# Side-chain swaps in a minibinder against a mycobacterial ATP-binding protein

The target is an ATP-binding protein from Mycobacteriaceae, possibly a single domain of it. Its site is mostly helical, with nonpolar side chains lying among charged ones.

Target sequence: MAVVTWDLDVTTGRHTLDQIHRALERFWSAHSRIPEMVRLQMEIACTEIGANIVAYASDGRPVRMRMELRCRPDRVHIDFIDDGMPADVDLTAVTMPGEWAEHGRGLAMARAVLDRLSYRRSAVANHWTLVSEGFTREVAPAF

Starting binder, 65 residues: MKKEDEPLDKYAQRLIEALSYFIKNNKNMSDETKKELRELIEEYEEEPGISAQDLYERFAKILFA

Co-folded model of the target and the binder:
Amino acid sequence: MAVVTWDLDVTTGRHTLDQIHRALERFWSAHSRIPEMVRLQMEIACTEIGANIVAYASDGRPVRMRMELRCRPDRVHIDFIDDGMPADVDLTAVTMPGEWAEHGRGLAMARAVLDRLSYRRSAVANHWTLVSEGFTREVAPAF
Amino acid sequence: MKKEDEPLDKYAQRLIEALSYFIKNNKNMSDETKKELRELIEEYEEEPGISAQDLYERFAKILFA
């Protein structure tokens, strides 16, 4: 067994944020039961994570970035995986001053709108996991 | 000199981009609501005297009004 099919699998560049947003649009269209607040929160969070991944490419070194989007019964999970340099980030620390001030505010907003934002580094890849706030299954109105 | 003369920082620009995509991708939103939300974004771009967090909170309030 080997291959996982990704919802997005690209080399980063000028169109990466547009590609992310198109993947989100397809996902919302396929899962109409996802509440609008969750969609808003994910648009915000994915923009920040995508921008952080692309920033490493601004040094002239594009990276391979993959996304997987999953609609669980009561929440949305989104994973980003990239083969770029390790992110120097501590999601448990709230630091505003310094060279990371702009990235810190973006990551803080992403963490604030999500139930969970996680970062892991393997030997070869960064892994970002975004978990939305919970939502209940839409109850059909009684007729 | 006033705060509204300063250019938007990159964090605010990314937030505006995300909010704009949310409006574009929302097929269930009425034209009236889309107009109100776009006007809020334009107001912020012209005079960013409120924080990006305040923009998000006002945006969400309109969405769920």
């Amino acid at each position: 067994m080997a291959v996982v099919t990704w919802d997005l699998d690209v080399t980063t560049g000028r169109h990466t944020l547009d590609q992310i947003h198109r993947a989100l649009e397809r996902f919302w269209s396929a899962h109409s039961r996802i509440p609008e607040m969750v969609r808003l929160q994910m648009e915000i969070a994915c923009t920040e994570i995508g921008a952080n991944i692309v920033a490493y490419a601004s040094d002239g070194r594009p990276v391979r970035m993959r996304m997987e989007l999953r609609c669980r019964p009561d929440r949305v999970h989104i994973d980003f995986i990239d083969d770029g340099m390790p992110a120097d980030v501590d999601l448990t620390a709230v630091t505003m001053p310094g060279e990371w001030a702009e990235h810190g505010r973006g990551l803080a907003m992403a963490r604030a709108v999500l139930d969970r934002l996680s970062y892991r580094r393997s030997a070869v890849a960064n892994h970002w996991t975004l978990v939305s706030e919970g939502f209940t299954r839409e109850v059909a109105p009684a007729f | 000199m006033k705060k509204e003369d300063e250019p938007l920082d990159k964090y605010a620009q990314r937030l505006i981009e995300a909010l704009s995509y949310f409006i574009k991708n929302n097929k269930n939103m009425s034209d009236e609501t889309k107009k109100e939300l776009r006007e809020l974004i334009e107001e912020y771009e012209e005079e960013p005297g409120i924080s990006a967090q305040d923009l998000y909170e006002r945006f969400a309030k309109i969405l769920f009004a």

All structures and binding effects here come from computation rather than measurement. Each step is made on, and compared with, the parent sequence, meaning the best design so far.

## Step 1: Y11E

Binder Y11, in helix 1, rests against target R105, G106 and M109. Our model estimates that Y11E greatly diminishes binding. No reliable pose emerges; a carboxylate may be poorly suited to lie against M109.

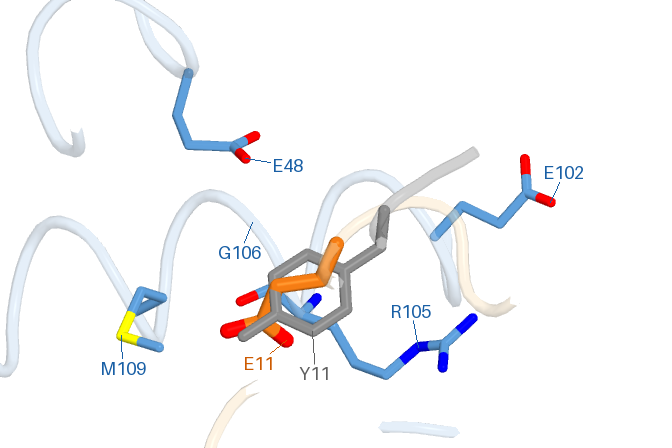
Y11E on the parent's pose, with the old side chain gray, the new one orange and target residues, including R105 and M109, blue. Here and below, any dashes link polar atoms that lie close in one sampled model; the description keeps to bonds found in a majority of the models.

## Step 2: R14V and N25S

In binder helix 1, R14 forms a salt bridge with target E48, while N25 touches target E25 and hydrogen-bonds to E43. In this variant, the predicted bond with the target is weaker than in the parent sequence. The binder shifts: V14 meets target M109, S25 meets target L17, and binder E17 replaces D9 as the partner of target R105. The lost polar contacts may be responsible, though neither swap is isolated.

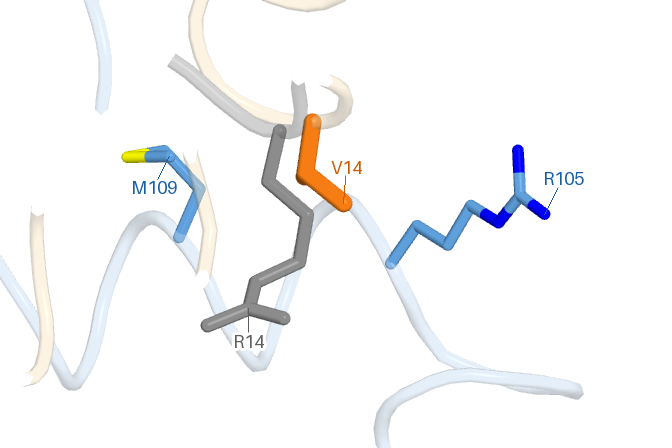
R14V near target R105 and M109, with the parent laid onto the new pose.

## Step 3: L15Y

Binder L15, in helix 1, sits against target I44. The model suggests that L15Y leaves affinity far lower than before. The variant cannot be placed with confidence, perhaps because tyrosine is too large and polar for this spot.

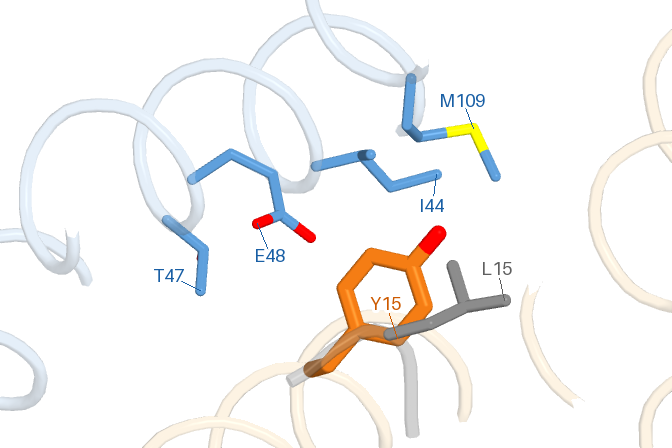
L15Y beside target I44, T47, E48 and M109.

## Step 4: Y56K and A60M

In binder helix 3, Y56 covers target L40, I44, M109 and V113, while A60 grazes target M37. Together, Y56K and A60M are predicted to decrease affinity sharply. The pose is uncertain. A charge on this nonpolar patch is a plausible cause, although A60M may contribute.

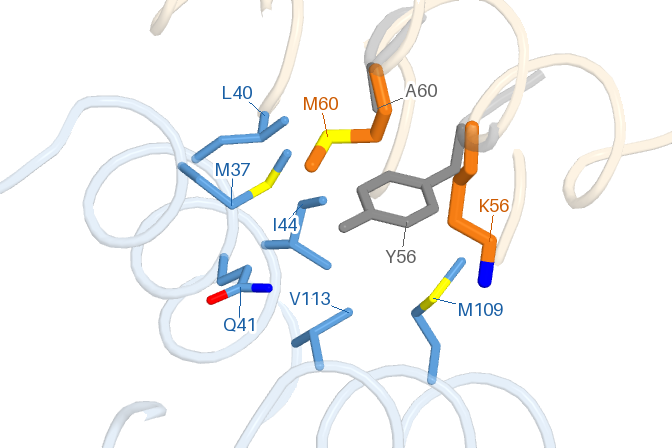
Y56K and A60M on the parent's pose, near target M37, L40, I44 and M109.

## Step 5: Y56M

This swap replaces binder Y56 alone, over the same patch. Our model estimates that Y56M diminishes binding. No dependable pose results. Methionine is nonpolar, so the loss suggests that the ring's shape or its hydroxyl also matters.

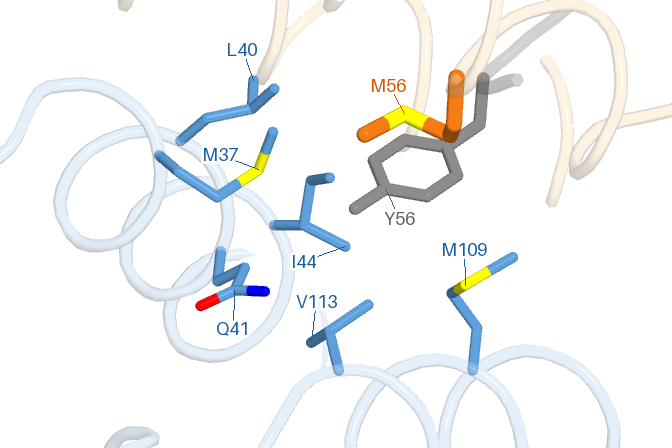
Y56M among target L40, I44, M109 and V113.

## Step 6: N25Y and F59L

Binder N25 contacts target E25 and E43, and binder F59, in helix 3, leans on target L40. In this variant, the modelled bond is weaker than in the parent sequence. Its geometry is unresolved; losing either a hydrogen bond or aromatic cover of L40 could account for the decline.

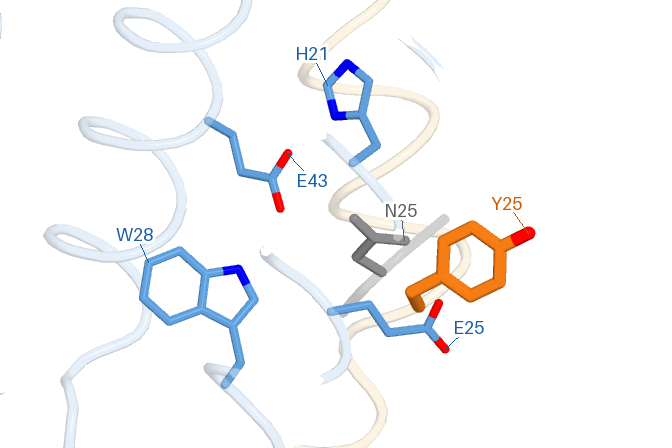
N25Y near target H21, E25, W28 and E43.

## Step 7: N28Y

Binder N28 lies in a loop and only brushes target E36. The model suggests that N28Y leaves affinity much lower than before. There is no trustworthy pose, and the faint original contact does not explain so large a loss.

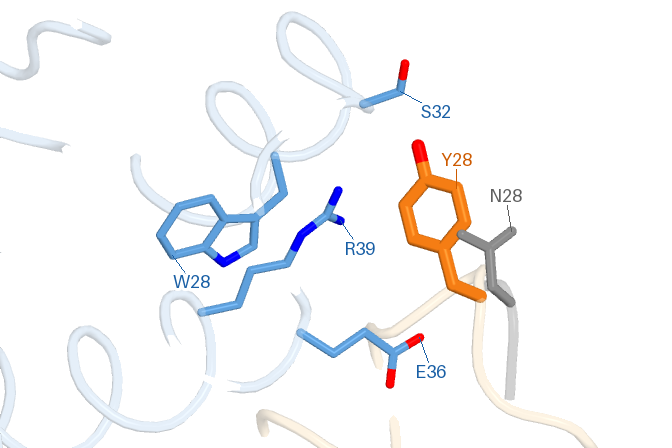
N28Y on the parent's pose, near target W28, S32, E36 and R39.

## Step 8: F22L

Binder F22, in helix 1, spans target E36, R39, L40 and E43. The F22L swap is expected to decrease affinity greatly. The binder's placement becomes unclear; leucine probably cannot fill the space of the broad ring.

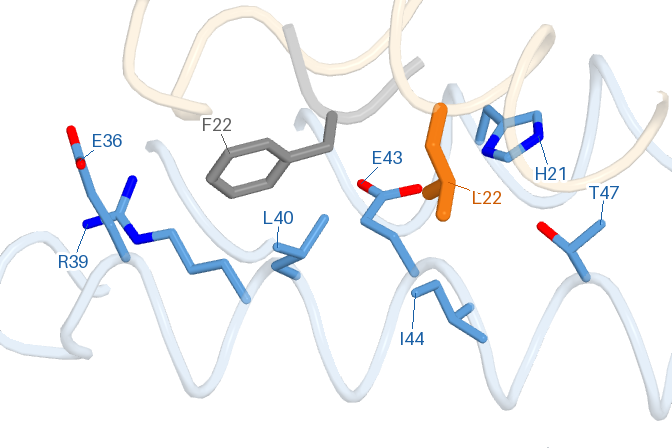
F22L facing target E36, R39, L40 and E43.

## Step 9: A60K

Binder A60 scarcely reaches target M37. Our model estimates that A60K greatly boosts binding, and the variant becomes the parent sequence. K60 lies against M37, and binder Y21 now packs against target D18. Lysine's long hydrocarbon stem likely supplies contact that alanine cannot, while its charge can remain in water.

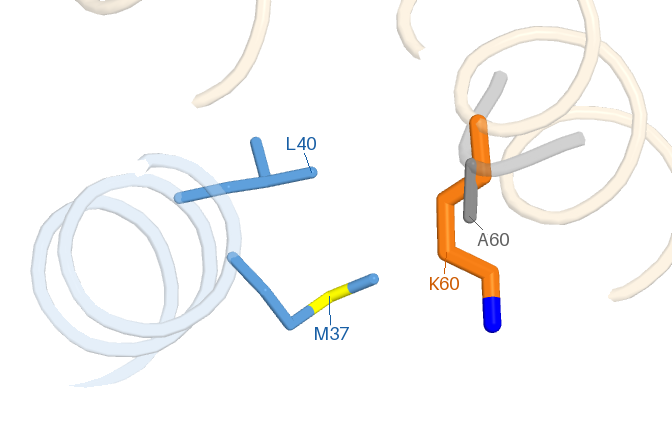
A60K beside target M37 and L40.

## Step 10: Y11T and N28E

Binder Y11 now touches target E102, G104, R105 and M109, and binder N28 still skims target E36. In this variant, the predicted bond is far weaker than in the parent sequence. Without a credible pose, the loss cannot be divided between the missing ring and the added charge.

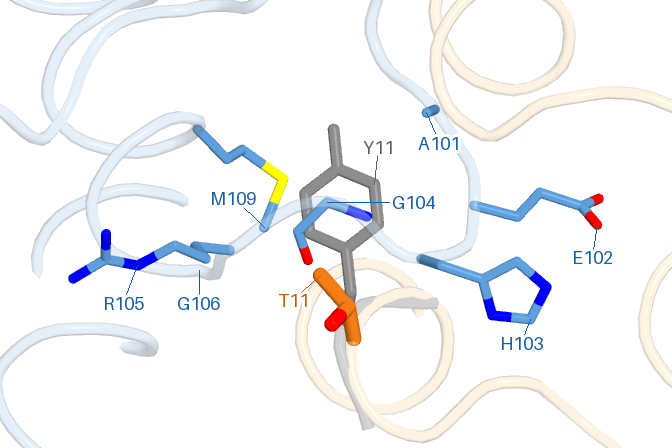
Y11T on the parent's pose, near target E102, G104, R105 and M109.

## Step 11: Y21N and Y56M

Binder Y21, in helix 1, contacts target D18 and H21, while binder Y56 here meets target L40, I44 and W100. The model suggests that these swaps leave affinity far lower than before. No clear pose forms. Y56M was already unfavorable alone, and removing another ring may compound the loss.

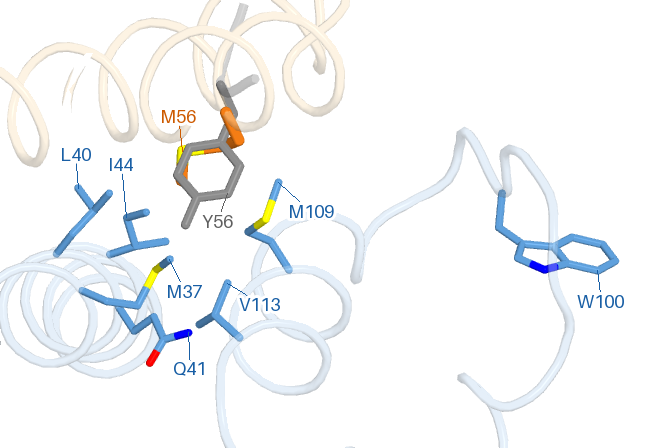
Y56M near target L40, I44, W100 and M109.

## Step 12: A18I, Y21R, N26S and N28E

In binder helix 1, A18 touches target I44 and T47, and Y21 touches target D18 and H21. In the binder's loop, N26 hydrogen-bonds to target E36, which N28 grazes. The four swaps are predicted to increase affinity, and all are carried forward.

The pose shifts. I18 reaches target E43 as well as I44 and T47, R21 lies against target H21, and S26 keeps the hydrogen bond. E28 touches target E36 despite their like charges. Binder L19 gains target L40, while binder F22 loses target R39 and E43. Fuller packing by isoleucine and an arginine near acidic residues may help, but no swap is tested alone.

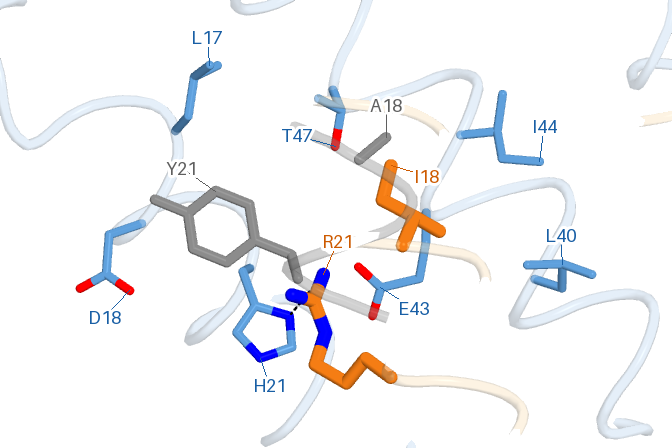
A18I and Y21R near target H21, E43, I44 and T47.

## Step 13: R21H and F22V

Binder R21 rests on target H21, and binder F22 on target E36 and L40. Our model estimates that the pair greatly diminishes binding. The pose is undetermined. As with F22L, a smaller side chain probably covers too little, although R21H may share the blame.

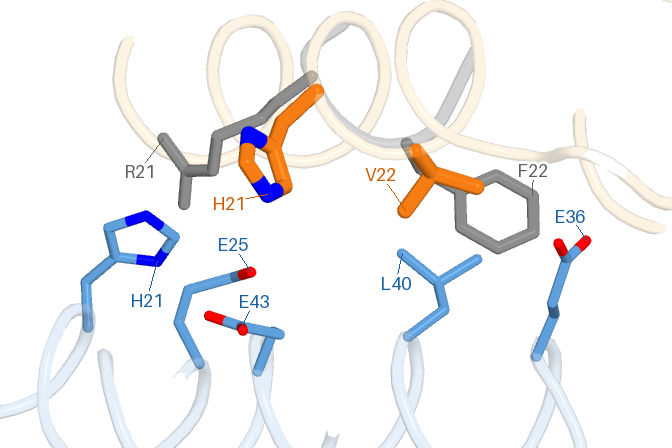
R21H and F22V on the parent's pose, near target H21, E36, L40 and E43.

## Step 14: L19A and R21L

In binder helix 1, L19 contacts target L40 and R21 contacts target H21. In this variant, the computed bond is much weaker than in the parent sequence. No convincing arrangement appears. Alanine may leave a gap over L40, and leucine offers nothing polar to the surface around H21.

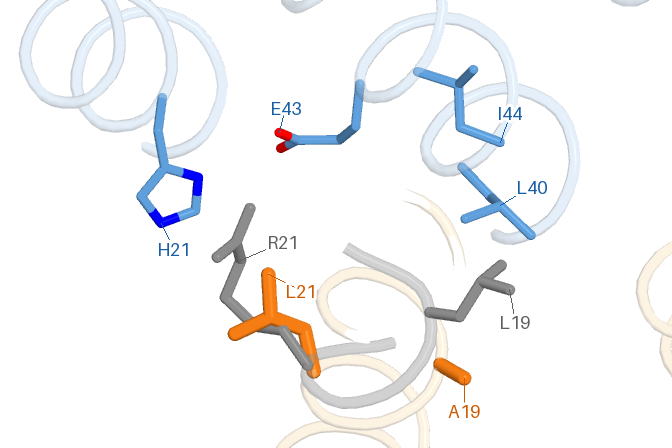
L19A and R21L on the parent's pose, near target H21, L40, E43 and I44.

## Step 15: D9E, K10I, S26N and Y56H

Binder D9, in a loop, pairs with target R105, and binder K10 skims target E102. Binder S26 hydrogen-bonds to target E36, and binder Y56 covers target I44, M109 and V113. The model suggests that these swaps leave affinity far lower than before. The pose is unreliable. Y56H is a reasonable suspect given earlier replacements there, but it is not isolated.

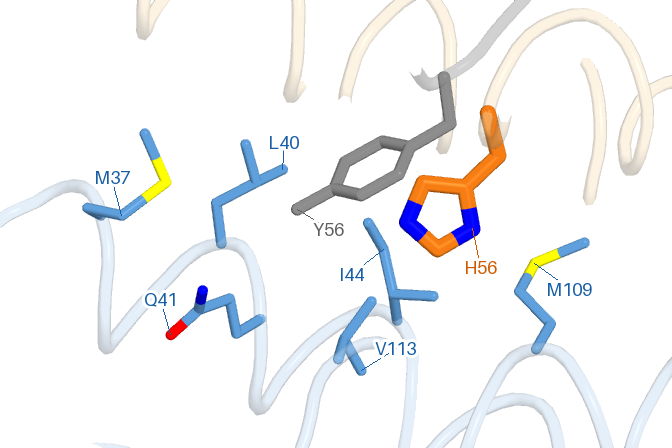
Y56H among target Q41, I44, M109 and V113.

## Step 16: R14F

Binder R14 lies along target T47 and A51 and forms a salt bridge with E48. R14F is predicted to decrease affinity sharply. F14 retains T47 and A51 and adds target L17, but the bridge disappears, as does the one from binder D9 to target R105. Nonpolar contact apparently cannot replace this charge pairing.

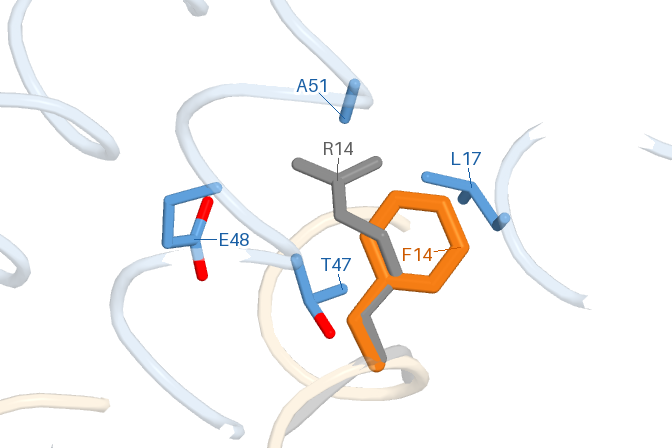
R14F beside target L17, T47, E48 and A51.

## Step 17: Y11T and F64L

Binder Y11 contacts target E48, R105, G106 and M109, while binder F64, in helix 3, touches target M37. Our model estimates that the pair boosts binding, so both enter the parent sequence.

T11 keeps only M109, and L64 makes no lasting contact. Elsewhere, binder Q53 gains target A112, and binder Y56 gains target M37 and a hydrogen bond to Q41. The smaller side chains may let helix 3 settle more closely. T11 and E28 fared poorly together in step 10, so their effect seems to depend on the surrounding sequence.

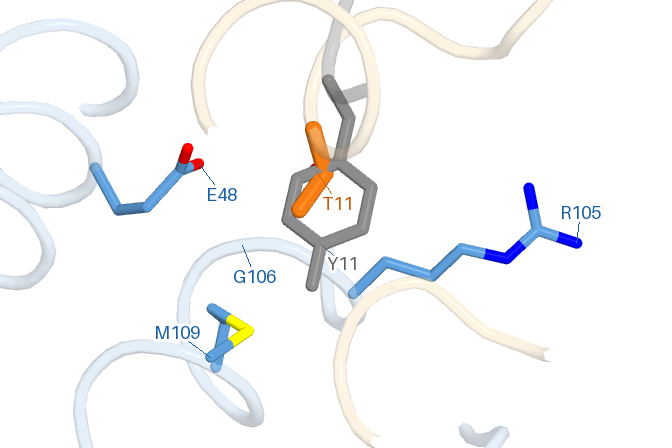
Y11T near target E48, R105, G106 and M109.

## Step 18: L15V, L19I, R21E and F59L

Binder L15 touches target I44, and binder L19 and F59 touch target L40. Binder R21 now hydrogen-bonds to target H21 and forms a salt bridge with E43. In this variant, the predicted bond is far weaker than in the parent sequence. In a shifted pose, V15 keeps I44, I19 and E21 hardly reach the target, and L59 moves to target M109. The hydrogen bond from binder Y56 to target Q41 also breaks. Charge reversal and looser packing probably both contribute.

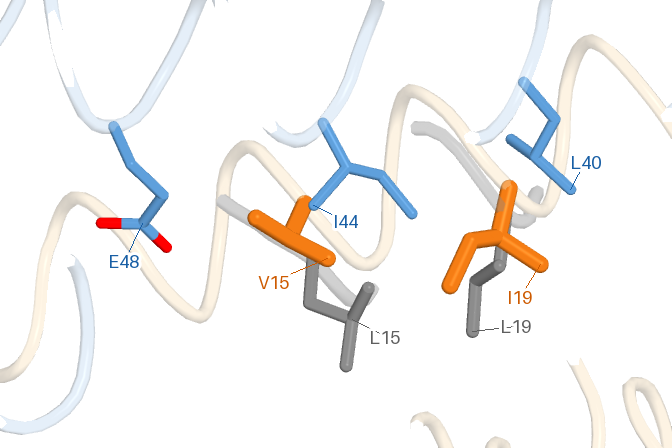
L15V and L19I near target L40, I44 and E48.

## Step 19: D9S and E42H

Binder D9 pairs with target R105, while binder E42, in helix 2, has no consistent target contact. These swaps do not appreciably alter predicted affinity, and the parent sequence is retained. S9 only grazes target E102 and R105, and H42 stays out of contact. The salt bridge may be dispensable, or a new contact between binder T11 and R105 may offset its loss.

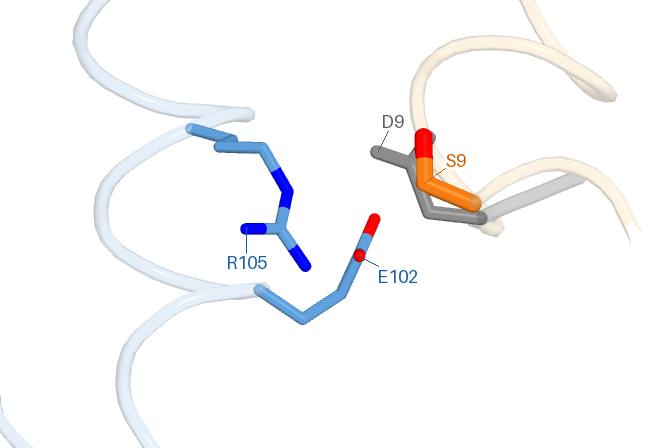
D9S beside target E102 and R105.

## The final design and what the target favors

The best design comes from step 17 and carries Y11T, A18I, Y21R, N26S, N28E, A60K and F64L. Its interface is confidently modelled, and its predicted binding is far better than that of the starting design.

Final sequence: MKKEDEPLDKTAQRLIEILSRFIKNSKEMSDETKKELRELIEEYEEEPGISAQDLYERFKKILLA

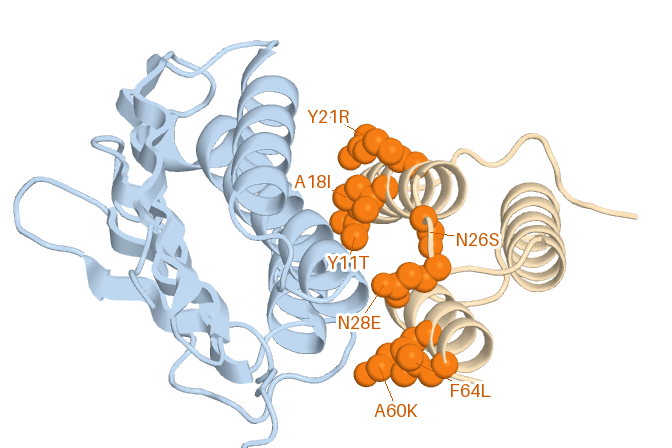
The final complex, with the target pale blue, the binder pale orange and side chains that differ from the start as orange spheres.

The predictions favor close cover of target M37, L40, I44, M109 and V113 by binder helices 1 and 3. The best design supplies leucines at 15 and 19, isoleucine at 18, and aromatic rings at 22, 56 and 59. Single swaps support L15, F22 and Y56, and the clearest gain comes from lysine at 60 reaching target M37.

Around this core, the predictions favor binder arginines at 14 and 21, facing target E48 and E43, although the evidence at 21 comes only from combined swaps. Serine at 26 maintains a hydrogen bond to target E36. Binder positions 9, 11 and 64 can accept smaller residues in some combinations.

The predictions argue against replacing the rings at 22 or 56, removing the charge at 14, and placing tyrosine at 15 or 28 or glutamate at 11.